A minibinder against a Burkholderia DCL family protein

The target was a DCL family protein from Burkholderia: MTVYLVSKIHEGARPVTCSNMSLLLGGATETGDGMGRGKKVILESMSFDNQSLARDFFREMLNRYVPGERVSSEDTIHLGALFKRHPEYVTKLGSGIDYFEVIPAEYGTQCFCAVRTDGSKEDFSYIKCVTQRLD

The starting minibinder had 94 residues: EEEEEEEDDEDDERRMRRLEKDLRRQLERLKNLEKNGKAGDPETRRLIRDIKNEIRDILRSYFKRGLLDPPNLRDRFKDKGLYEEMKKVLEEAQ

The two are predicted to dock like this:
């Protein structure tokens, strides 16, 4: 895994990845890292300092699957916690969630899908779960 | 003037709302050109094509960055007619 990343970036080119300048400046200020000013996303299973971090986490989770695959038990812990934030949670919950899977979506994309205990299915946007206000 | 509140997490929602405003404006311009413009006019057709291309490029960028996905896009457009027009534009790109 790490080997591919090194192979891709050791071409001597310096792509502009300094959107994360605070990481490059490590120790520049003792409080510089604490500038996560966005709304925290707090799940039962984990927390994120802002919505962008939460979106990146679940986007990366989604991209580890292809349509037709069931979401792993470990990923389900976090995805299930996220699912509770959906504004239509009560409706999408239905009879109760048996498992999550990944299904095809429009425009050549894919999305998460909740599979209920009665076998019915409900797709949902993880982005909407992240951005939904709970407080 | 609309001076928007800028916050890190609301930056993403604000970007989405700006996208919705711009798309609505572009799609309304498209409708107006098709109704009131000279439909056979080559410059009108070029403008229509340019608007469609711009919509496609903007949405492709949002999908690629994970700022938008199809269920979220569907939910954010209250005007289903507008959503259907946008869908057609994206399908023409494929």
């Amino acid at each position: 895994m790490t080997v591919y990343l090194v192979s891709k970036i050791h071409e001597g080119a310096r792509p502009v990845t300094c959107s994360n300048m605070s990481l490059l400046l490590g120790g520049a200020t003792e409080t510089g890292d604490g500038m996560g000013r966005g709304k925290k996303v707090i799940l039962e299973s984990m927390s994120f300092d802002n919505q962008s971090l939460a979106r990146d986490f679940f986007r990366e989770m989604l991209n580890r699957y292809v349509p037709g695959e069931r979401v792993s038990s470990e990923d389900t812990i976090h995805l299930g916690a996220l699912f509770k934030r959906h504004p239509e949670y009560v409706t999408k919950l239905g009879s109760g969630i048996d498992y999550f899977e990944v299904i095809p979506a429009e425009y050549g994309t894919q999305c998460f899908c909740a599979v209920r205990t009665d076998g019915s299915k409900e797709d949902f946007s993880y982005i909407k779960c992240v951005t939904q206000r709970l407080d | 003037e609309e001076e928007e509140e800028e916050e890190d997490d609301e930056d993403d929602e604000r970007r989405m709302r700006r996208l919705e405003k711009d798309l609505r404006r572009q799609l309304e311009r498209l409708k107006n050109l098709e109704k009131n413009g000279k439909a056979g006019d080559p410059e009108t057709r070029r403008l229509i094509r340019d608007i469609k291309n711009e919509i496609r490029d903007i949405l492709r960028s949002y999908f690629k960055r994970g700022l938008l996905d199809p269920p979220n896009l569907r939910d954010r457009f209250k005007d289903k007619g507008l959503y259907e027009e946008m869908k057609k534009v994206l399908e023409e790109a494929q």

A binder loop lay across the target's Asp123 to Lys128. The binder's first helix reached target Gln51 and Arg55, while its second and third helices met target Tyr107. All structures and outcomes here were computed rather than measured. Each candidate carried changes to the parent, the best binder up to that point.

Glutamate in place of Asp69 and leucine in place of Asp75 gave a poorer predicted binder. Asp69 had hydrogen-bonded to target Ser125, and Asp75 had paired with target Lys128. The candidate could not be placed reliably; the longer acid, the lost charge or both may have been responsible.

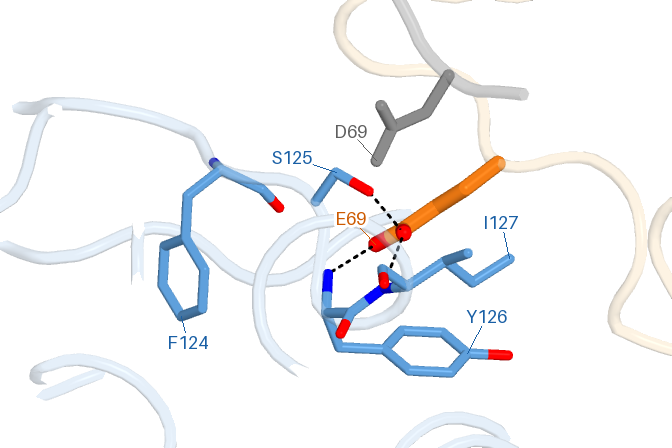
Glutamate (orange) in place of binder Asp69 (gray), with target Phe124 to Ile127 (blue). The close-ups each come from a single predicted structure, whose polar contacts are dashed; the text goes by what most predictions agree on, which may be fewer bonds.

Alanine in place of Glu13 and Gly66, glutamate in place of Lys64 and arginine in place of Asp69 were predicted to be highly detrimental. No dependable complex emerged. Long, positive arginine was probably a poor substitute for the short acid at target Ser125.

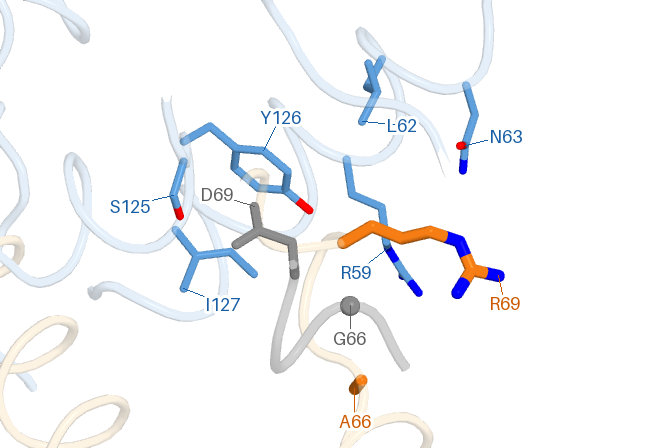
Binder Arg69 and Ala66, overlaid on the parent's pose near target Arg59 and Ser125.

Valine in place of Gly66 and isoleucine in place of Asn72 hindered modelled binding. Both original loop residues had only grazed the target, yet the binder's placement became uncertain. Branched side chains may have restricted the loop's shape.

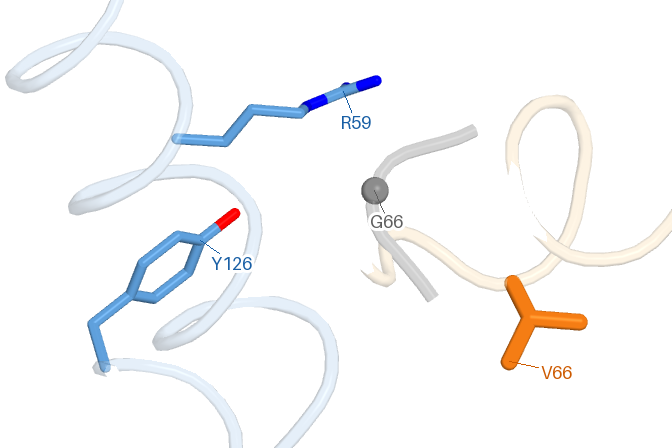
Valine replacing binder Gly66, overlaid on the parent's pose near target Arg59 and Tyr126.

Glutamate in place of Asp9 and Asp69, aspartate in place of Glu10 and isoleucine in place of Pro71 made a weaker predicted binder. Pro71 had rested against target Cys111, Phe124 and Ser125, so two close-fitting loop residues changed together. The new contacts were too uncertain to interpret.

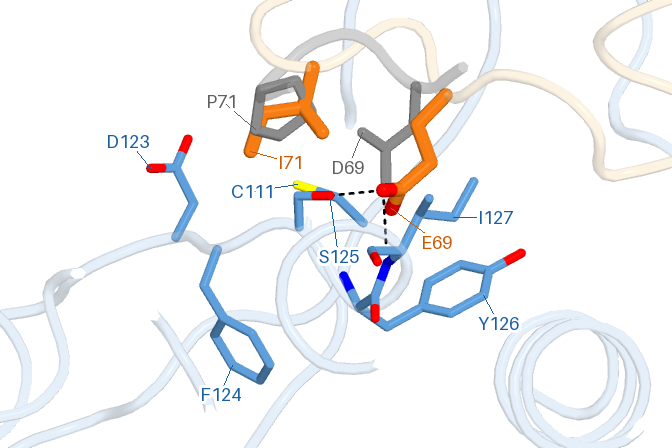
Glutamate and isoleucine replacing binder Asp69 and Pro71, with target Cys111, Phe124 and Ser125.

For predicted binding, histidine in place of Asp12 and glutamate in place of Asp75 were beneficial. Salt bridges to target Arg55 and Lys128 disappeared, while His12 packed against target Thr131. The binder shifted, meeting target Tyr107 with Arg56 instead of Phe63 and Lys87. These exchanges did not clearly explain the gain. This candidate became the parent.

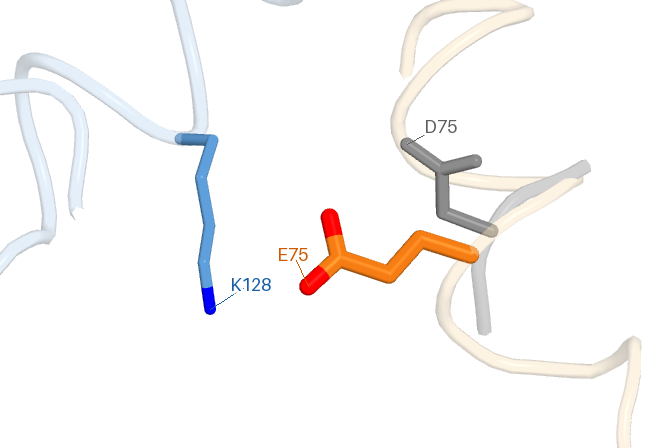
Glutamate replacing binder Asp75, with target Lys128.

Proline in place of Glu2 and glutamate in place of Arg15 helped predicted binding. Neither new residue held a steady contact, but removing Arg15 plausibly relieved repulsion from target Arg55. Binder Asp8 gained a hydrogen bond to target Ser52, Asp9 a salt bridge to target Arg133, and Leu59 contact with target Tyr107. Both changes were carried forward.

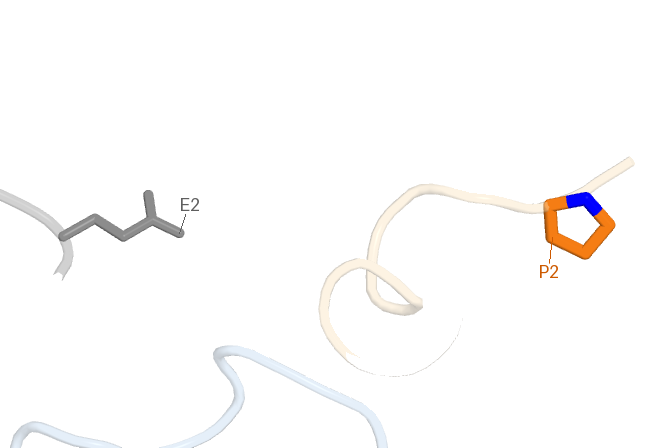
Proline replacing binder Glu2, with the old binder overlaid and no target residue nearby.

Aspartate in place of Leu67 and alanine in place of Asn72 yielded a poorer modelled binder. Asp67 paired with target Arg55, and Ala72 touched target Lys128. However, binder Asp8 lost its hydrogen bonds to target Gln51 and Ser52, and binder Arg76 approached the likewise positive Lys128, perhaps outweighing those gains.

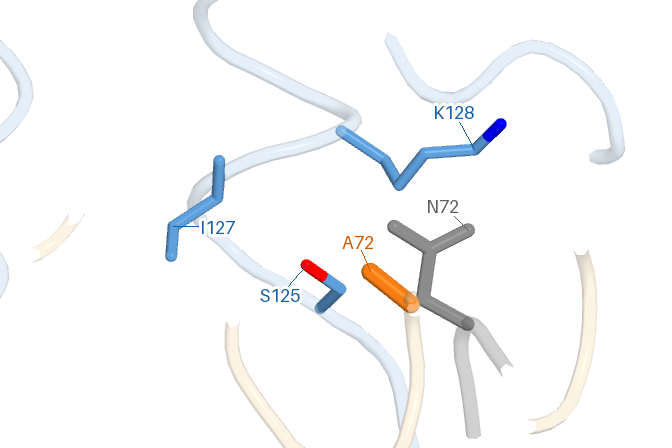
Alanine replacing binder Asn72, with target Ser125, Ile127 and Lys128.

Glutamate in place of Asp8 and Lys64, glutamine in place of His12 and isoleucine in place of Leu68 were computed to be detrimental. Glu8 still bonded to the backbone of target Gln51 but no longer to Ser52, suggesting that the shorter acid fitted better. Gln12 only brushed target Thr131, where histidine had packed.

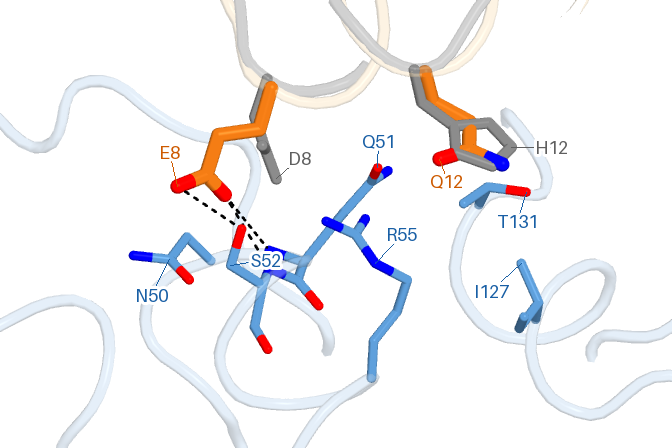
Glutamate and glutamine replacing Asp8 and His12 of the overlaid parent, with target Gln51, Ser52 and Thr131.

Serine in place of His12, glutamine in place of Lys64, tyrosine in place of Arg65 and phenylalanine in place of Pro71 greatly hindered predicted binding. Ser12 bonded to target Arg55, and Phe71 added contact with target Asp123. But the binder moved, possibly to accommodate that ring, losing Asp8's bonds to the target backbone and Asp9's salt bridge.

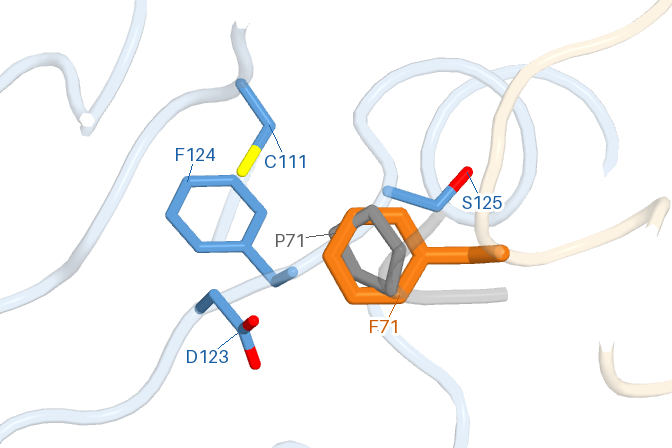
Phenylalanine replacing binder Pro71, with target Cys111 and Asp123 to Ser125.

Glutamine in place of Glu5, tyrosine in place of Glu6, arginine in place of Asp69 and asparagine in place of Glu75 gave a far poorer predicted binder. No convincing pose remained. Glu5 had lain against target Lys39, and Asp69 had bonded to target Ser125 and the Tyr126 backbone, an acceptor role that arginine's side chain could hardly fill.

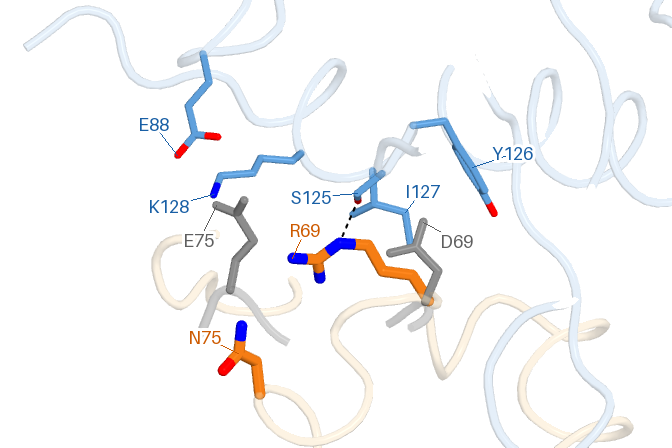
Arginine and asparagine replacing binder Asp69 and Glu75, with target Glu88, Ser125 and Lys128.

Lysine in place of Leu59, isoleucine in place of Leu67, glutamate in place of Asp69 and arginine in place of Glu75 were strongly detrimental in the prediction. The candidate's position was unresolved. Lysine introduced charge where leucine had met target Tyr107, and glutamate may have overreached Asp69's bonding partners.

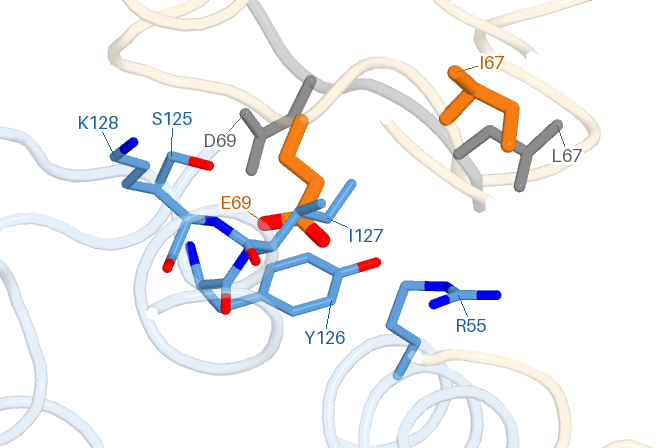
Binder Glu69 and Ile67, overlaid on the parent's pose near target Arg55, Ser125 and Ile127.

Tyrosine in place of Asp9 and glutamate in place of Leu59 severely hindered modelled binding. The salt bridge to target Arg133 vanished, as did neighbouring Asp8's hydrogen bonds. Glu59 scarcely reached target Tyr107, whose ring presumably suited nonpolar leucine better.

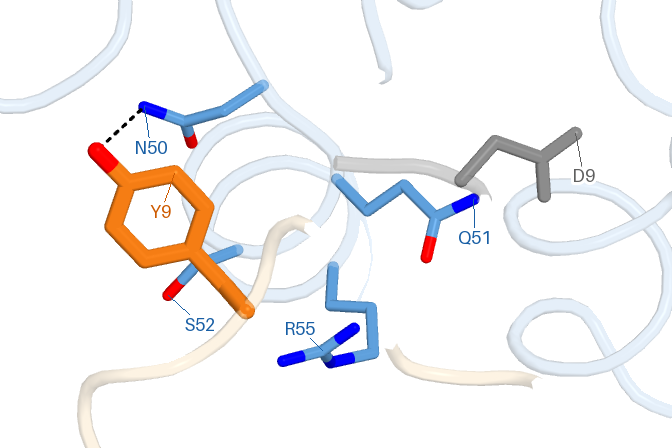
Tyrosine replacing Asp9 of the overlaid parent, with target Asn50, Gln51 and Ser52.

Tyrosine in place of Glu6, proline in place of Glu7, histidine in place of Asp9 and lysine in place of Gly66 made a much weaker predicted binder. Asp9 had paired with target Arg133, and Gly66's backbone had bonded to target Arg55. Proline may also have disrupted the first helix, but no trustworthy pose was available to distinguish these causes.

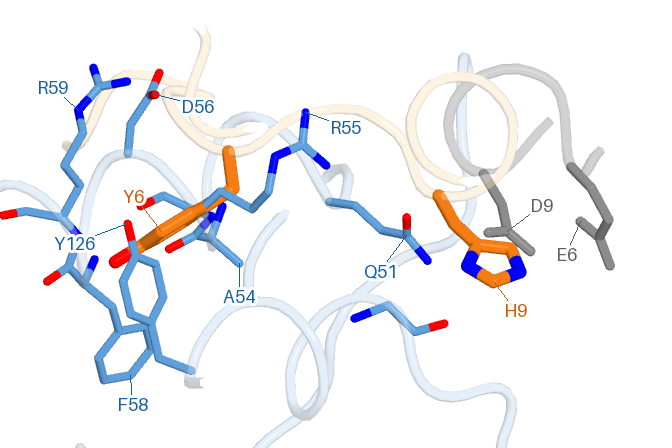
Binder His9 and Tyr6, overlaid on the parent's pose near target Gln51, Arg55 and Thr131.

Leucine in place of Glu6, alanine in place of Pro70 and Pro71, and isoleucine in place of Leu73 were detrimental to predicted binding. The binder shifted: Ala70 merely skimmed target Ala105 and Glu106, Ala71 lost target Cys111, and Ile73 left target Tyr107. The prolines had probably supplied both packing surface and stiffness.

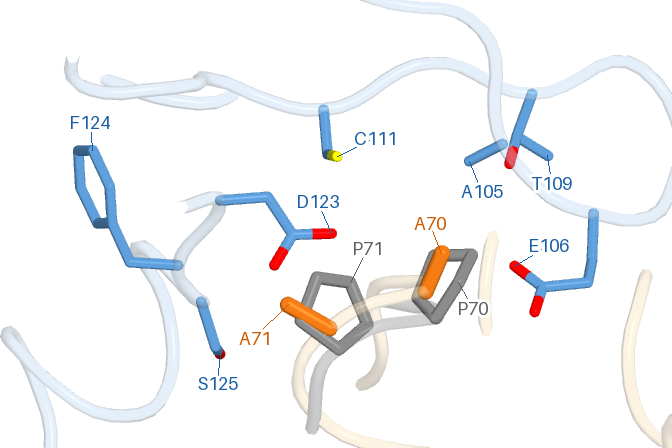
Alanines replacing binder Pro70 and Pro71, with target Ala105, Cys111 and Phe124.

Isoleucine in place of Arg65 and tyrosine in place of Asp69 sharply hindered computed binding. Arg65's backbone had bonded to target Arg59, and the candidate could not be positioned with confidence. A bulky ring was unlikely to reproduce Asp69's compact bonding at target Ser125 and Tyr126.

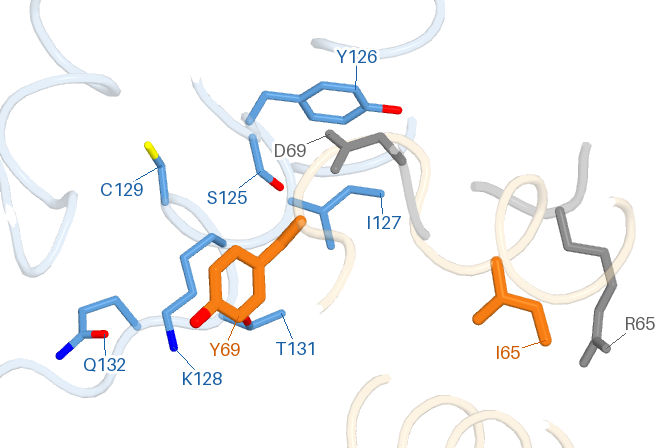
Binder Tyr69 and Ile65, overlaid on the parent's pose near target Ser125 to Cys129.

Leucine in place of Glu6, phenylalanine in place of Leu59, isoleucine in place of Leu68 and arginine in place of Glu75 produced a far poorer modelled binder. Phe59 kept contact with target Tyr107, but binder Phe63 lost it, and Asp8 lost its bonds to target Ser52. Position 75 apparently exchanged repulsion from target Glu88 for repulsion from target Lys128.

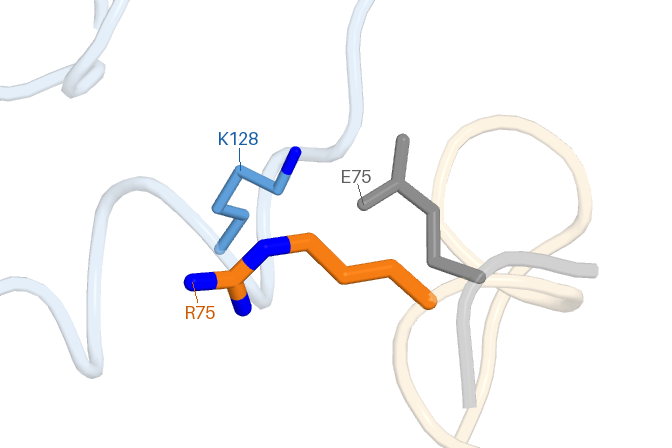
Arginine replacing Glu75 of the overlaid parent, with target Lys128.

Arginine in place of His12 and Lys64, glutamine in place of Phe63 and glutamate in place of Arg65 were beneficial for predicted binding. In a shifted pose, Gln63 stayed against target Thr109 and hydrogen-bonded to the target's Gln110 backbone, which a phenyl ring could not do. Arg64 met target Asn63 through packing and a backbone bond, while Arg12 bonded to target Ser52 despite the nearby positive charge of target Arg55. Together these gains apparently outweighed the loss of position 65's bond to target Arg59, Asp8's bonds to the target backbone and Asp9's salt bridge. All four changes were kept.

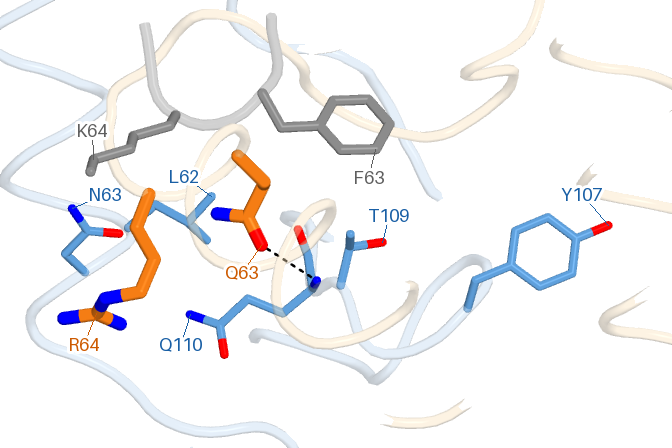
Glutamine and arginine replacing binder Phe63 and Lys64, with target Asn63, Thr109 and Gln110.

This candidate was the best overall, with a confidently modelled interface and far better predicted binding than the start. It had acquired Pro2, Arg12, Glu15, Gln63, Arg64, Glu65 and Glu75: EPEEEEEDDEDREREMRRLEKDLRRQLERLKNLEKNGKAGDPETRRLIRDIKNEIRDILRSYQREGLLDPPNLRERFKDKGLYEEMKKVLEEAQ

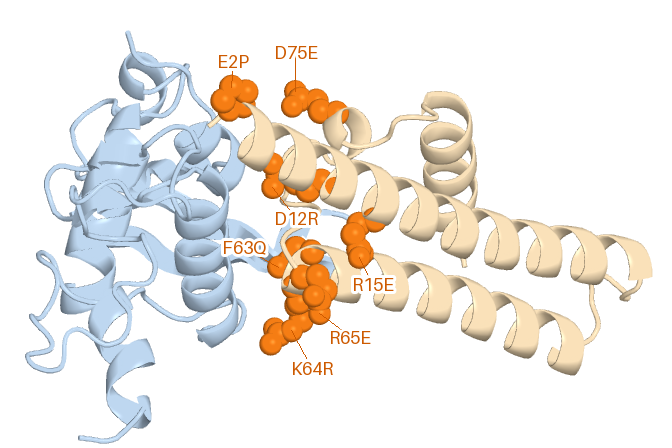
The final complex, with the target pale blue, the binder pale orange and the changed side chains as orange spheres.

The predictions favored a binder loop with a short acid, Asp69, bonded to target Ser125 and the backbone of Tyr126 and Ile127. Beside it they favored glycine at 66 and prolines at 70 and 71, the rings packing around target Cys111 and Phe124. Every candidate that replaced Asp69 or Gly66 lost a reliable pose, although neither residue was changed alone.

Target Tyr107 was best served by aliphatic surface from binder Leu59, Met86 and Leu90, with polar Gln63 bonding to the target backbone nearby. Acids suited binder positions 4, 5, 8 and 75, which finally engaged target Asn50, Lys39, Ser52 and Lys128, respectively. As far as grouped changes could show, the predictions favored avoiding larger side chains at binder positions 66, 69 and 71, charge at 59, and arginine at 15 or 75, where it faced the target's own positive residues.